# Designing an antibody Fv against Drosophila Gyc89Da

The target is soluble guanylate cyclase 89Da (Gyc89Da) from Drosophila melanogaster.

Target sequence, possibly a single domain: MYGMLYESVQHYVQEEYGVDIWRKVCHIIDCKHNSFKTHQIYPDKLMPDIAEALSACTGESFDFCMNFFGRCFVRFFSNFGYDKMIRSTGRYFCDFLQSIDNIHLIMRFTYPKMKSPSMQLTNMDDNGAVILYRSSRTGMSKYLIGQMTEVAREFYGLEIKAYVIESQNDISGGTAGPIKLTDGPLTVIVKYRLDFD

Starting Fv, with heavy chain (HC) and light chain (LC) each numbered sequentially: VH: EVQLVESGGGLVQPGGSLRLSCAASGFTFSKYWMHWLRQVPGKGPVWVSRIYSDGTRTNYADSVRGRFTISRDNANNTLFLQMNSLRADDTALYFCARAYKGHWYFDYWGQGTPVTVSS VL: EIVLTQSPVTLSVSPGERVTLSCRASQSVDSYLAWYQQKLGQGPRLLIYGASTRATDIPARFSGSGSETEFTLTISSLQSEDFAVYYCQQYDYWPYTFGQGTKLEIK

Here is the predicted structure of the unmutated complex.
Amino acid sequence: MYGMLYESVQHYVQEEYGVDIWRKVCHIIDCKHNSFKTHQIYPDKLMPDIAEALSACTGESFDFCMNFFGRCFVRFFSNFGYDKMIRSTGRYFCDFLQSIDNIHLIMRFTYPKMKSPSMQLTNMDDNGAVILYRSSRTGMSKYLIGQMTEVAREFYGLEIKAYVIESQNDISGGTAGPIKLTDGPLTVIVKYRLDFD
Amino acid sequence: EVQLVESGGGLVQPGGSLRLSCAASGFTFSKYWMHWLRQVPGKGPVWVSRIYSDGTRTNYADSVRGRFTISRDNANNTLFLQMNSLRADDTALYFCARAYKGHWYFDYWGQGTPVTVSS
Amino acid sequence: EIVLTQSPVTLSVSPGERVTLSCRASQSVDSYLAWYQQKLGQGPRLLIYGASTRATDIPARFSGSGSETEFTLTISSLQSEDFAVYYCQQYDYWPYTFGQGTKLEIK
């Protein structure tokens, strides 16, 4: 993952839990970075490793920490101009959902090594939507739910409940441990239901 | 002068309920994390619950999760602990305490309110 | 979870004496240790945090030292108001825990 995702985590962990918590987290994961470089690639396992360490320091669950990190990235968008990009997708949250794959394509001009998921809006109505998610990464469901929930709240004033309704080839449960990147061609397929308030 | 004053403790039967209150004064209540801790005589304090300064995030010790609910009223500088399904091992002196945001030690505590759970 | 063991359990001393209280952690807590004073009928009062930093309005006779697993609270010249129970607390790893206390009583 690019360093900007980890910059968002460091920033909001320090803001919400204090600088001492971030120092403890770095000690637990044996991370020597004082700061992340926005355009540098870091190991994907670093995200769940940070979540596990934060859980150990604060008593928050692993799933809560992963959800929180998803929300952190959304809150961090203004530092990179992505808040303006999201607002330009249209008036409604479903316009954003329809545009996610296009947003990822635009981001690849700045982040050419970005591995983005495929995100298809398959159903929508006045009460909610269904997203079909496809990725090479496992264990990202809570992180994604955090992102979707925060985008809805911050940009559209919409409270949503997001949850998994089907999954294939994904890590089940909140086992604290490294994300197992598949060495093979297996695709993680997850169907999300988003209920609108 | 910083003050934290607990109230609402008492004697209750197992399975019963109590609502503790903590009145805060002398500081900007909304800038602080608020906690409940409890202490059995002759032992050290034990953490029970916290509520962050925004009032929307909470955390609980495993022994009380699902039975206790922490809440705060930032307009009236009051912290609450709703205790349901009380057990004998919930018997203790209950303290409210504050922590400045980002701090994980407690710089001011109330005098405590006693809770006794027995038949 | 991290167990803090305080020693002695009780210490009988006279005003004016130098007192040293010990706290041992079951594993390293770096410098994330606080000390509290609790008088009968009162809540704890924060004395020291970060192992060695005095809290606001704490008299200079209170000092803390140590790191990792071994910590001490020193009272350089004991005053009559210092007779109380003293607790250490670690805040390195969840759950944050307290020691069992040291009672400081008049001889």

Every structure and binding outcome here is a computer prediction, and none has been measured in an assay.

1. How would LC W94Y change the interaction with the target? LC W94, in CDR-L3, lies against target T58 and G59 and shares a backbone-to-backbone hydrogen bond with target A56. The prediction is that it likely wouldn't change it, so the starting design remains the current lead. Tyrosine keeps the same contacts, while HC R57 gains packing against target Y17 and a salt bridge to target E60. A smaller aromatic ring seems enough to cover this patch.

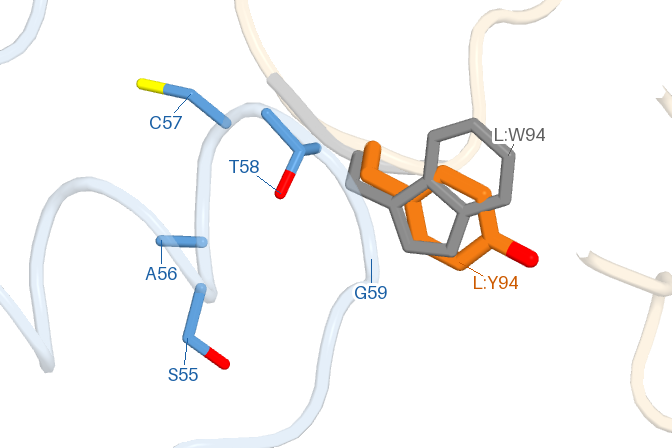
LC W94Y beside target S55 through G59, with the old side chain in gray, the new one in orange and target residues in blue. Dashes in these pictures mark polar contacts in a single prediction; the discussion ignores those that don't recur across predictions.

2. Does HC T56K/A99V compromise binding relative to the current lead? Neither T56 in CDR-H2 nor A99 in CDR-H3 has a lasting contact with the target. No, it is a large predicted improvement, and this mutant becomes the current lead. The new residues make no lasting contact either, so contacts don't explain the gain. Valine might brace the base of CDR-H3, and lysine might complement the site's acidic residues, but neither replacement can be credited alone.

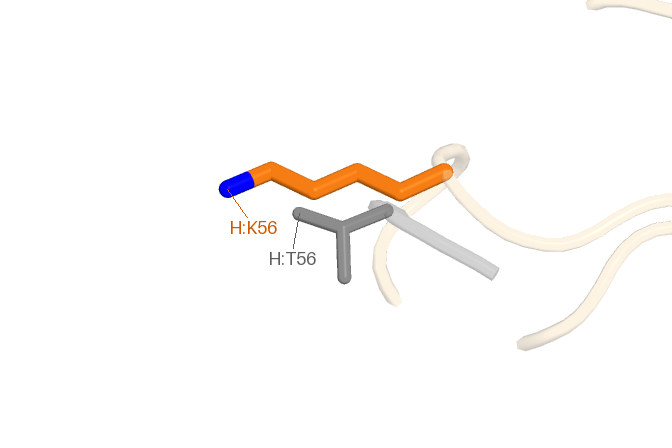
HC T56K, with no target residue near enough to draw.

3. Does HC Y52H/G102V with LC W94S hurt or help binding? HC Y52, in CDR-H2, rests on target Y17 and hydrogen bonds to target E60. HC G102, in CDR-H3, grazes target Y17 and G18, and LC W94 meets target A56, T58 and G59. It hurts predicted binding badly, and the mutant is dropped. The Fv can no longer be placed reliably, so its new contacts are unknown. Shrinking two aromatic contact residues is a plausible cause, though the added valine could also contribute.

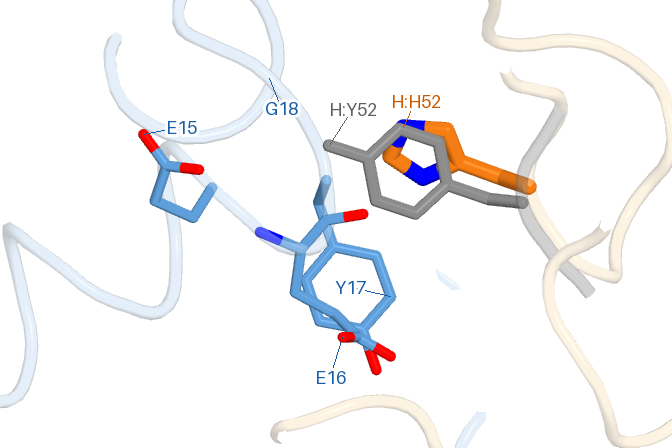
HC Y52H, with the old binder overlaid on the new pose and target E15, E16, Y17 and G18 drawn.

4. In which direction does HC D54S with LC S31N push binding? HC D54 in CDR-H2 and LC S31 in CDR-L1 have no regular partner on the target. Predicted binding stays put, and so does the current lead. Neither new side chain engages the target, which suggests that these positions have room for other small polar residues.

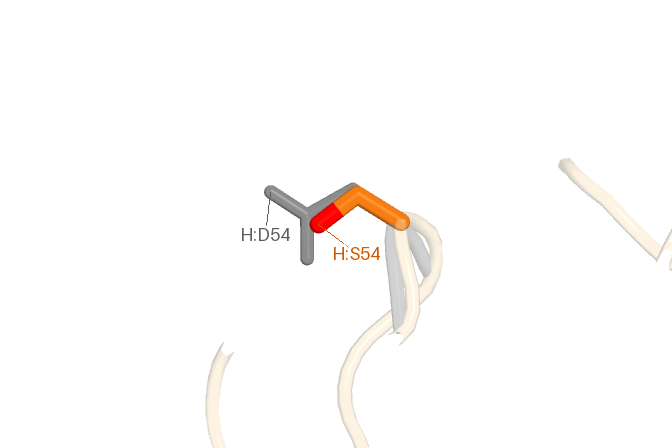
HC D54S, with no target residue within drawing range.

5. What's the likely effect of HC H35Y/D54S? HC H35, in CDR-H1, makes no persistent target contact, and neither does HC D54. The model expects no real change, and the replacements are not kept. The new residues also stay off the target. Elsewhere, HC Y52 gains a hydrogen bond to target Y17, HC R57 leans on target E60, and LC D92 forms a salt bridge with target K24. Extra contacts in a model evidently need not mean a better design.

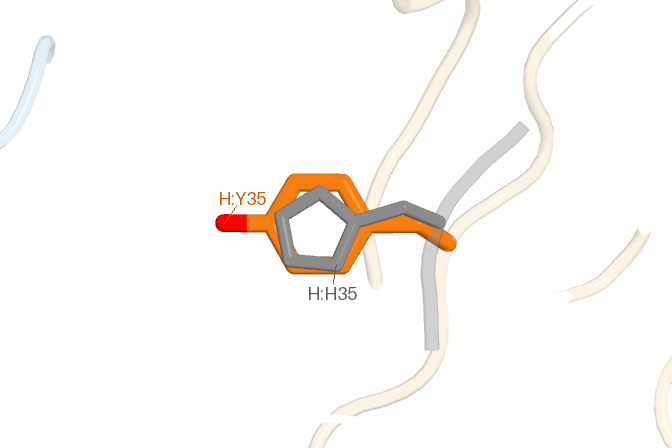
HC H35Y, with no target residue close enough to appear.

6. With HC Y52I and LC Y32V/W94Y, does the binder become less sticky toward the target? HC Y52 engages target Y17 and E60, LC Y32 in CDR-L1 lies across target D20 and K24, and LC W94 meets target A56, T58 and G59. Yes, it is predicted to be far less sticky, and the current lead stands. No trustworthy pose emerges. LC W94Y alone is tolerated in the starting design, so suspicion falls on the two lost tyrosines, whose flat rings and hydroxyls isoleucine and valine cannot supply.

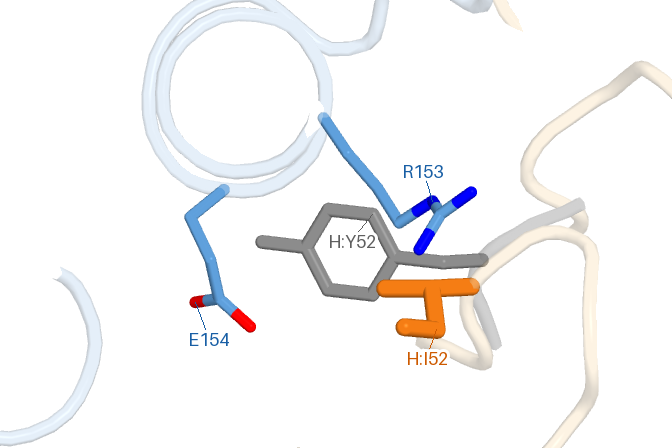
HC Y52I, with the old binder overlaid on the new pose and target R153 and E154 drawn.

7. How would HC D54S with LC S31D/G50K/Q89L/Y93F change the interaction? Of the original residues, only LC Y93 in CDR-L3 has a steady contact, against target I28. It would strengthen it slightly, by prediction, and all five replacements pass into the current lead. LC F93 touches both I28 and A56 of the target, LC K50 in CDR-L2 brushes target D20, and the other three stay out of contact. Phenylalanine may suit those nonpolar neighbors better than tyrosine, but this mutant cannot separate its effect from the rest.

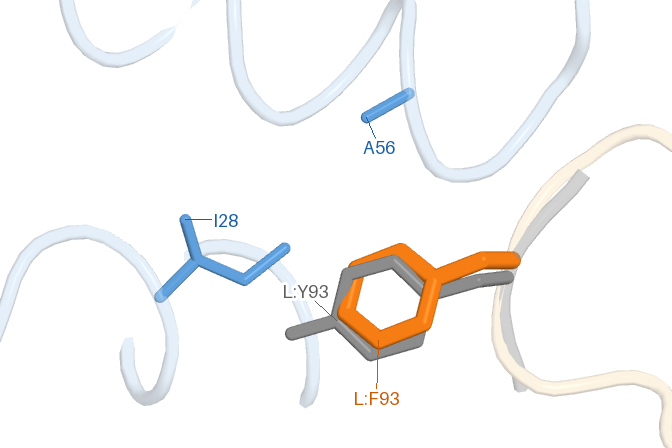
LC Y93F beside target I28 and A56.

8. Does HC S54D/V99T with LC D31S compromise binding relative to the current lead? None of the three outgoing residues consistently touches the target. No, its predicted binding matches that of the current lead, which stays in place. The incoming residues make no steady contacts themselves. HC R57 gains a salt bridge to target E16 and a hydrogen bond to target Y17, LC K50 pairs with target D20, and LC D92 loses its backbone hydrogen bond to target K24. Threonine is branched like valine, which may be why HC position 99 accepts it.

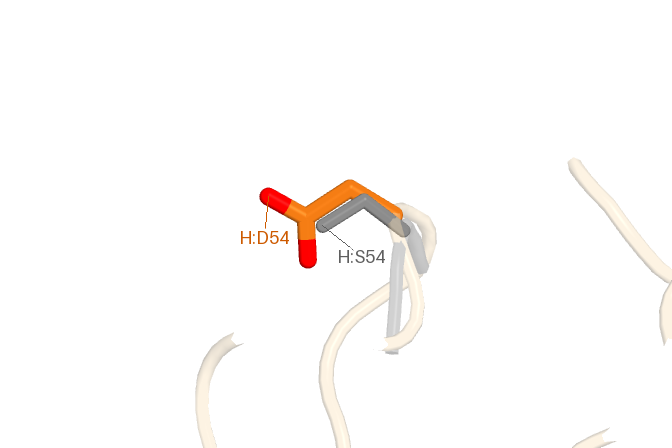
HC S54D, with the target too distant to draw.

9. Does HC K31S with LC D31S hurt or help? These residues sit in CDR-H1 and CDR-L1, and neither holds on to the target. It does neither in the prediction, so the mutant is set aside. The serines find no target partner, though other contacts shift. HC Y52 settles against target E60, HC K101 forms a salt bridge with target E16, LC Y32 hydrogen bonds to target D20, and LC F93 leaves target A56. The two removed charges appear dispensable, at least as a pair.

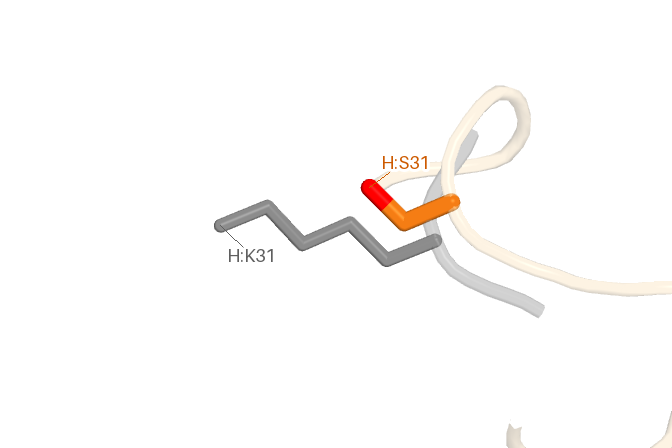
HC K31S, with no target residue near enough to show.

10. In which direction does HC W104L with LC Y32Q/W94V push binding? HC W104, in CDR-H3, nestles among target Y17, I21 and T58 and hydrogen bonds to that tyrosine's backbone. LC Y32 covers target D20 and K24, and LC W94 meets target A56, T58 and G59. Predicted binding goes sharply downward, and the mutant is discarded. The model finds no dependable pose. Removing three aromatic side chains probably strips away much of the packing surface, and leucine's side chain cannot donate a hydrogen bond as tryptophan's can.

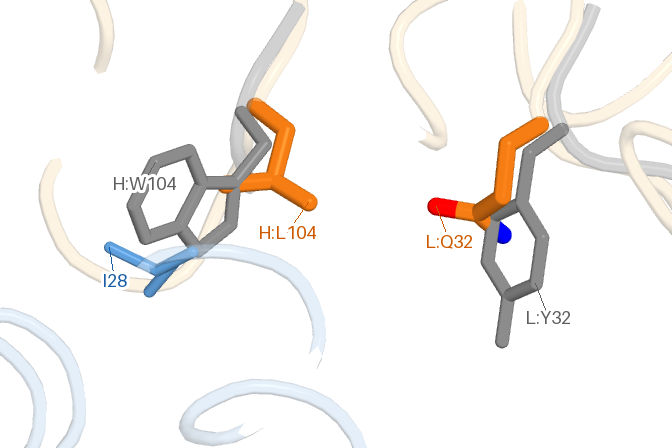
HC W104L and LC Y32Q, with the old binder overlaid on the new pose and target I28 drawn.

11. What's the likely effect of LC L89F? This leucine sits at the base of CDR-L3, without a steady target contact. Likely a gain in binding, according to the model, and the mutant becomes the current lead. Phenylalanine doesn't reach the target either, and LC F93 loses its contact with target A56. The gain belongs to this single replacement, although contacts don't account for it. The position usually faces the junction between HC and LC, where a larger ring might support the binding loops better.

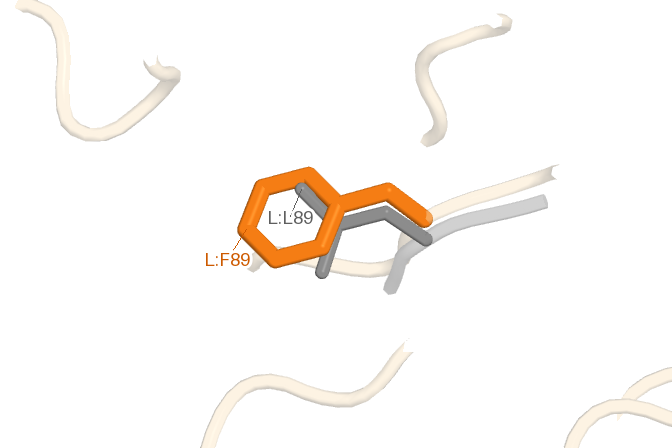
LC L89F, with no target residue within drawing distance.

12. With HC G102V, does the binder become less sticky? This CDR-H3 glycine only skims target Y17 and G18. Yes, it is modelled as less sticky, so glycine stays. Valine presses against target G18, HC Y52 gains a hydrogen bond to target Y17, and LC K50 is no longer close to the like charge of target R23. Those changes look favorable and don't explain the loss. The loop may need glycine's backbone freedom, or valine may crowd a close approach.

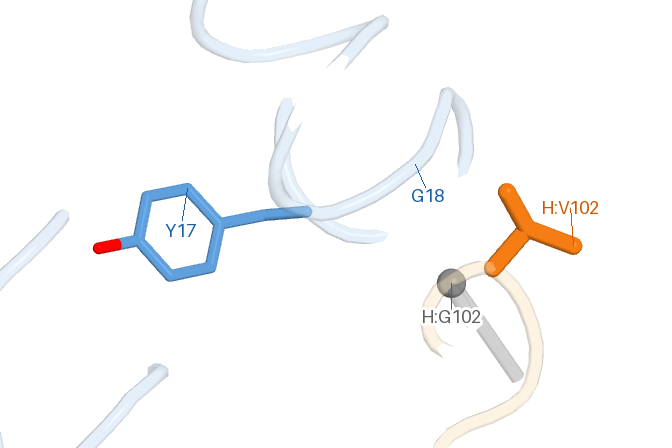
HC G102V beside target Y17 and G18.

13. How would HC W33L/W104V with LC K50D change the interaction? HC W33, in CDR-H1, lightly touches target E16 and Y17. HC W104 sits against target Y17, I21 and T58, and LC K50 lies near the similarly positive target R23. It would greatly weaken it, the model predicts, and the current lead is kept. The pose is too uncertain to read contacts from. Losing HC W104 is a reasonable suspect, as in mutant 10, and any benefit from reversing the charge at LC position 50 is hidden.

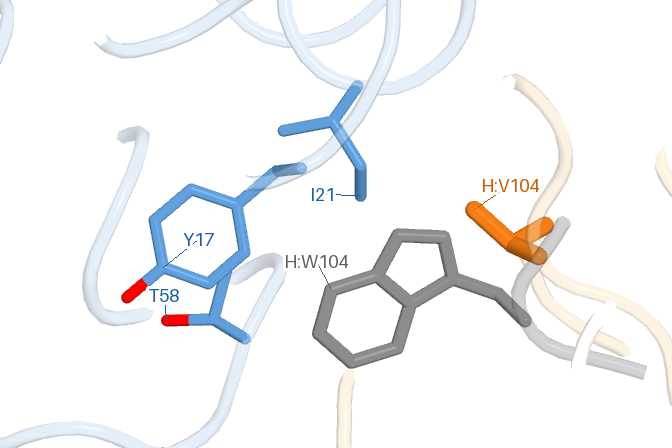
HC W104V with target Y17, I21 and T58.

14. Does HC K31S/V99T with LC D31S compromise binding relative to the current lead? None of these residues is in lasting contact with the target. No, computed binding is about the same, and the current lead is unchanged. The new residues stay off the target too. Together with mutants 8 and 9, this suggests that all three positions tolerate these small hydroxyl-bearing side chains.

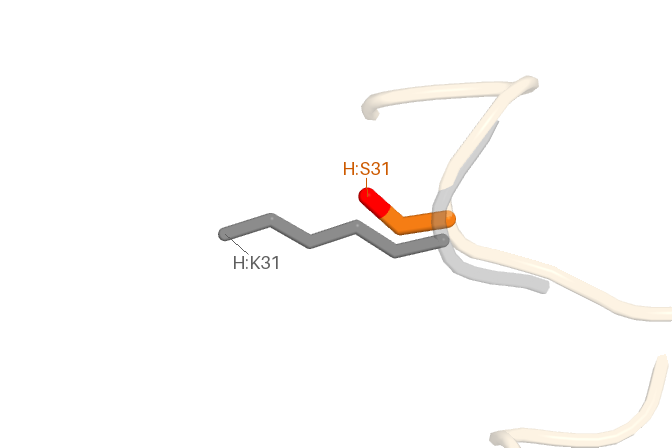
HC K31S, with no target residue close enough to draw.

The best design overall is mutant 11, predicted to bind far better than the start and modelled with a confident interface. It carries HC D54S/T56K/A99V and LC S31D/G50K/Q89F/Y93F.

Final sequence: VH: EVQLVESGGGLVQPGGSLRLSCAASGFTFSKYWMHWLRQVPGKGPVWVSRIYSSGKRTNYADSVRGRFTISRDNANNTLFLQMNSLRADDTALYFCARVYKGHWYFDYWGQGTPVTVSS VL: EIVLTQSPVTLSVSPGERVTLSCRASQSVDDYLAWYQQKLGQGPRLLIYKASTRATDIPARFSGSGSETEFTLTISSLQSEDFAVYYCFQYDFWPYTFGQGTKLEIK

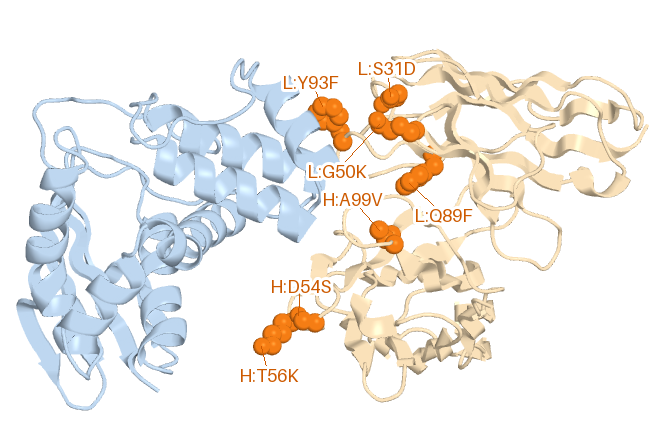
The whole final complex, with the target in pale blue, the binder in pale orange and side chains that differ from the start as orange spheres.

So what does this target want from a binder? The predictions favor an aromatic core, with HC W104 against target Y17, I21 and T58, HC Y52 on target Y17, and LC Y32 across target D20 and K24. LC position 93 puts a ring on target I28, and LC position 94 covers target T58 and G59 with either tryptophan or tyrosine. Around the acidic target E60, the model places positive charges and hydrogen bond donors: HC R50, Y52, R57 and N59. The backbones of LC Y91 and D92 hold target K24, and LC Y96 hydrogen bonds to the backbone of target C57.

Away from direct contact, the predictions favor phenylalanine over leucine at LC position 89, and the pair HC K56 and V99, with threonine apparently acceptable at 99. HC positions 31 and 54 and LC position 31 look permissive. The predictions argue against valine in place of HC G102, and most strongly against trading several interface aromatics for smaller side chains at once.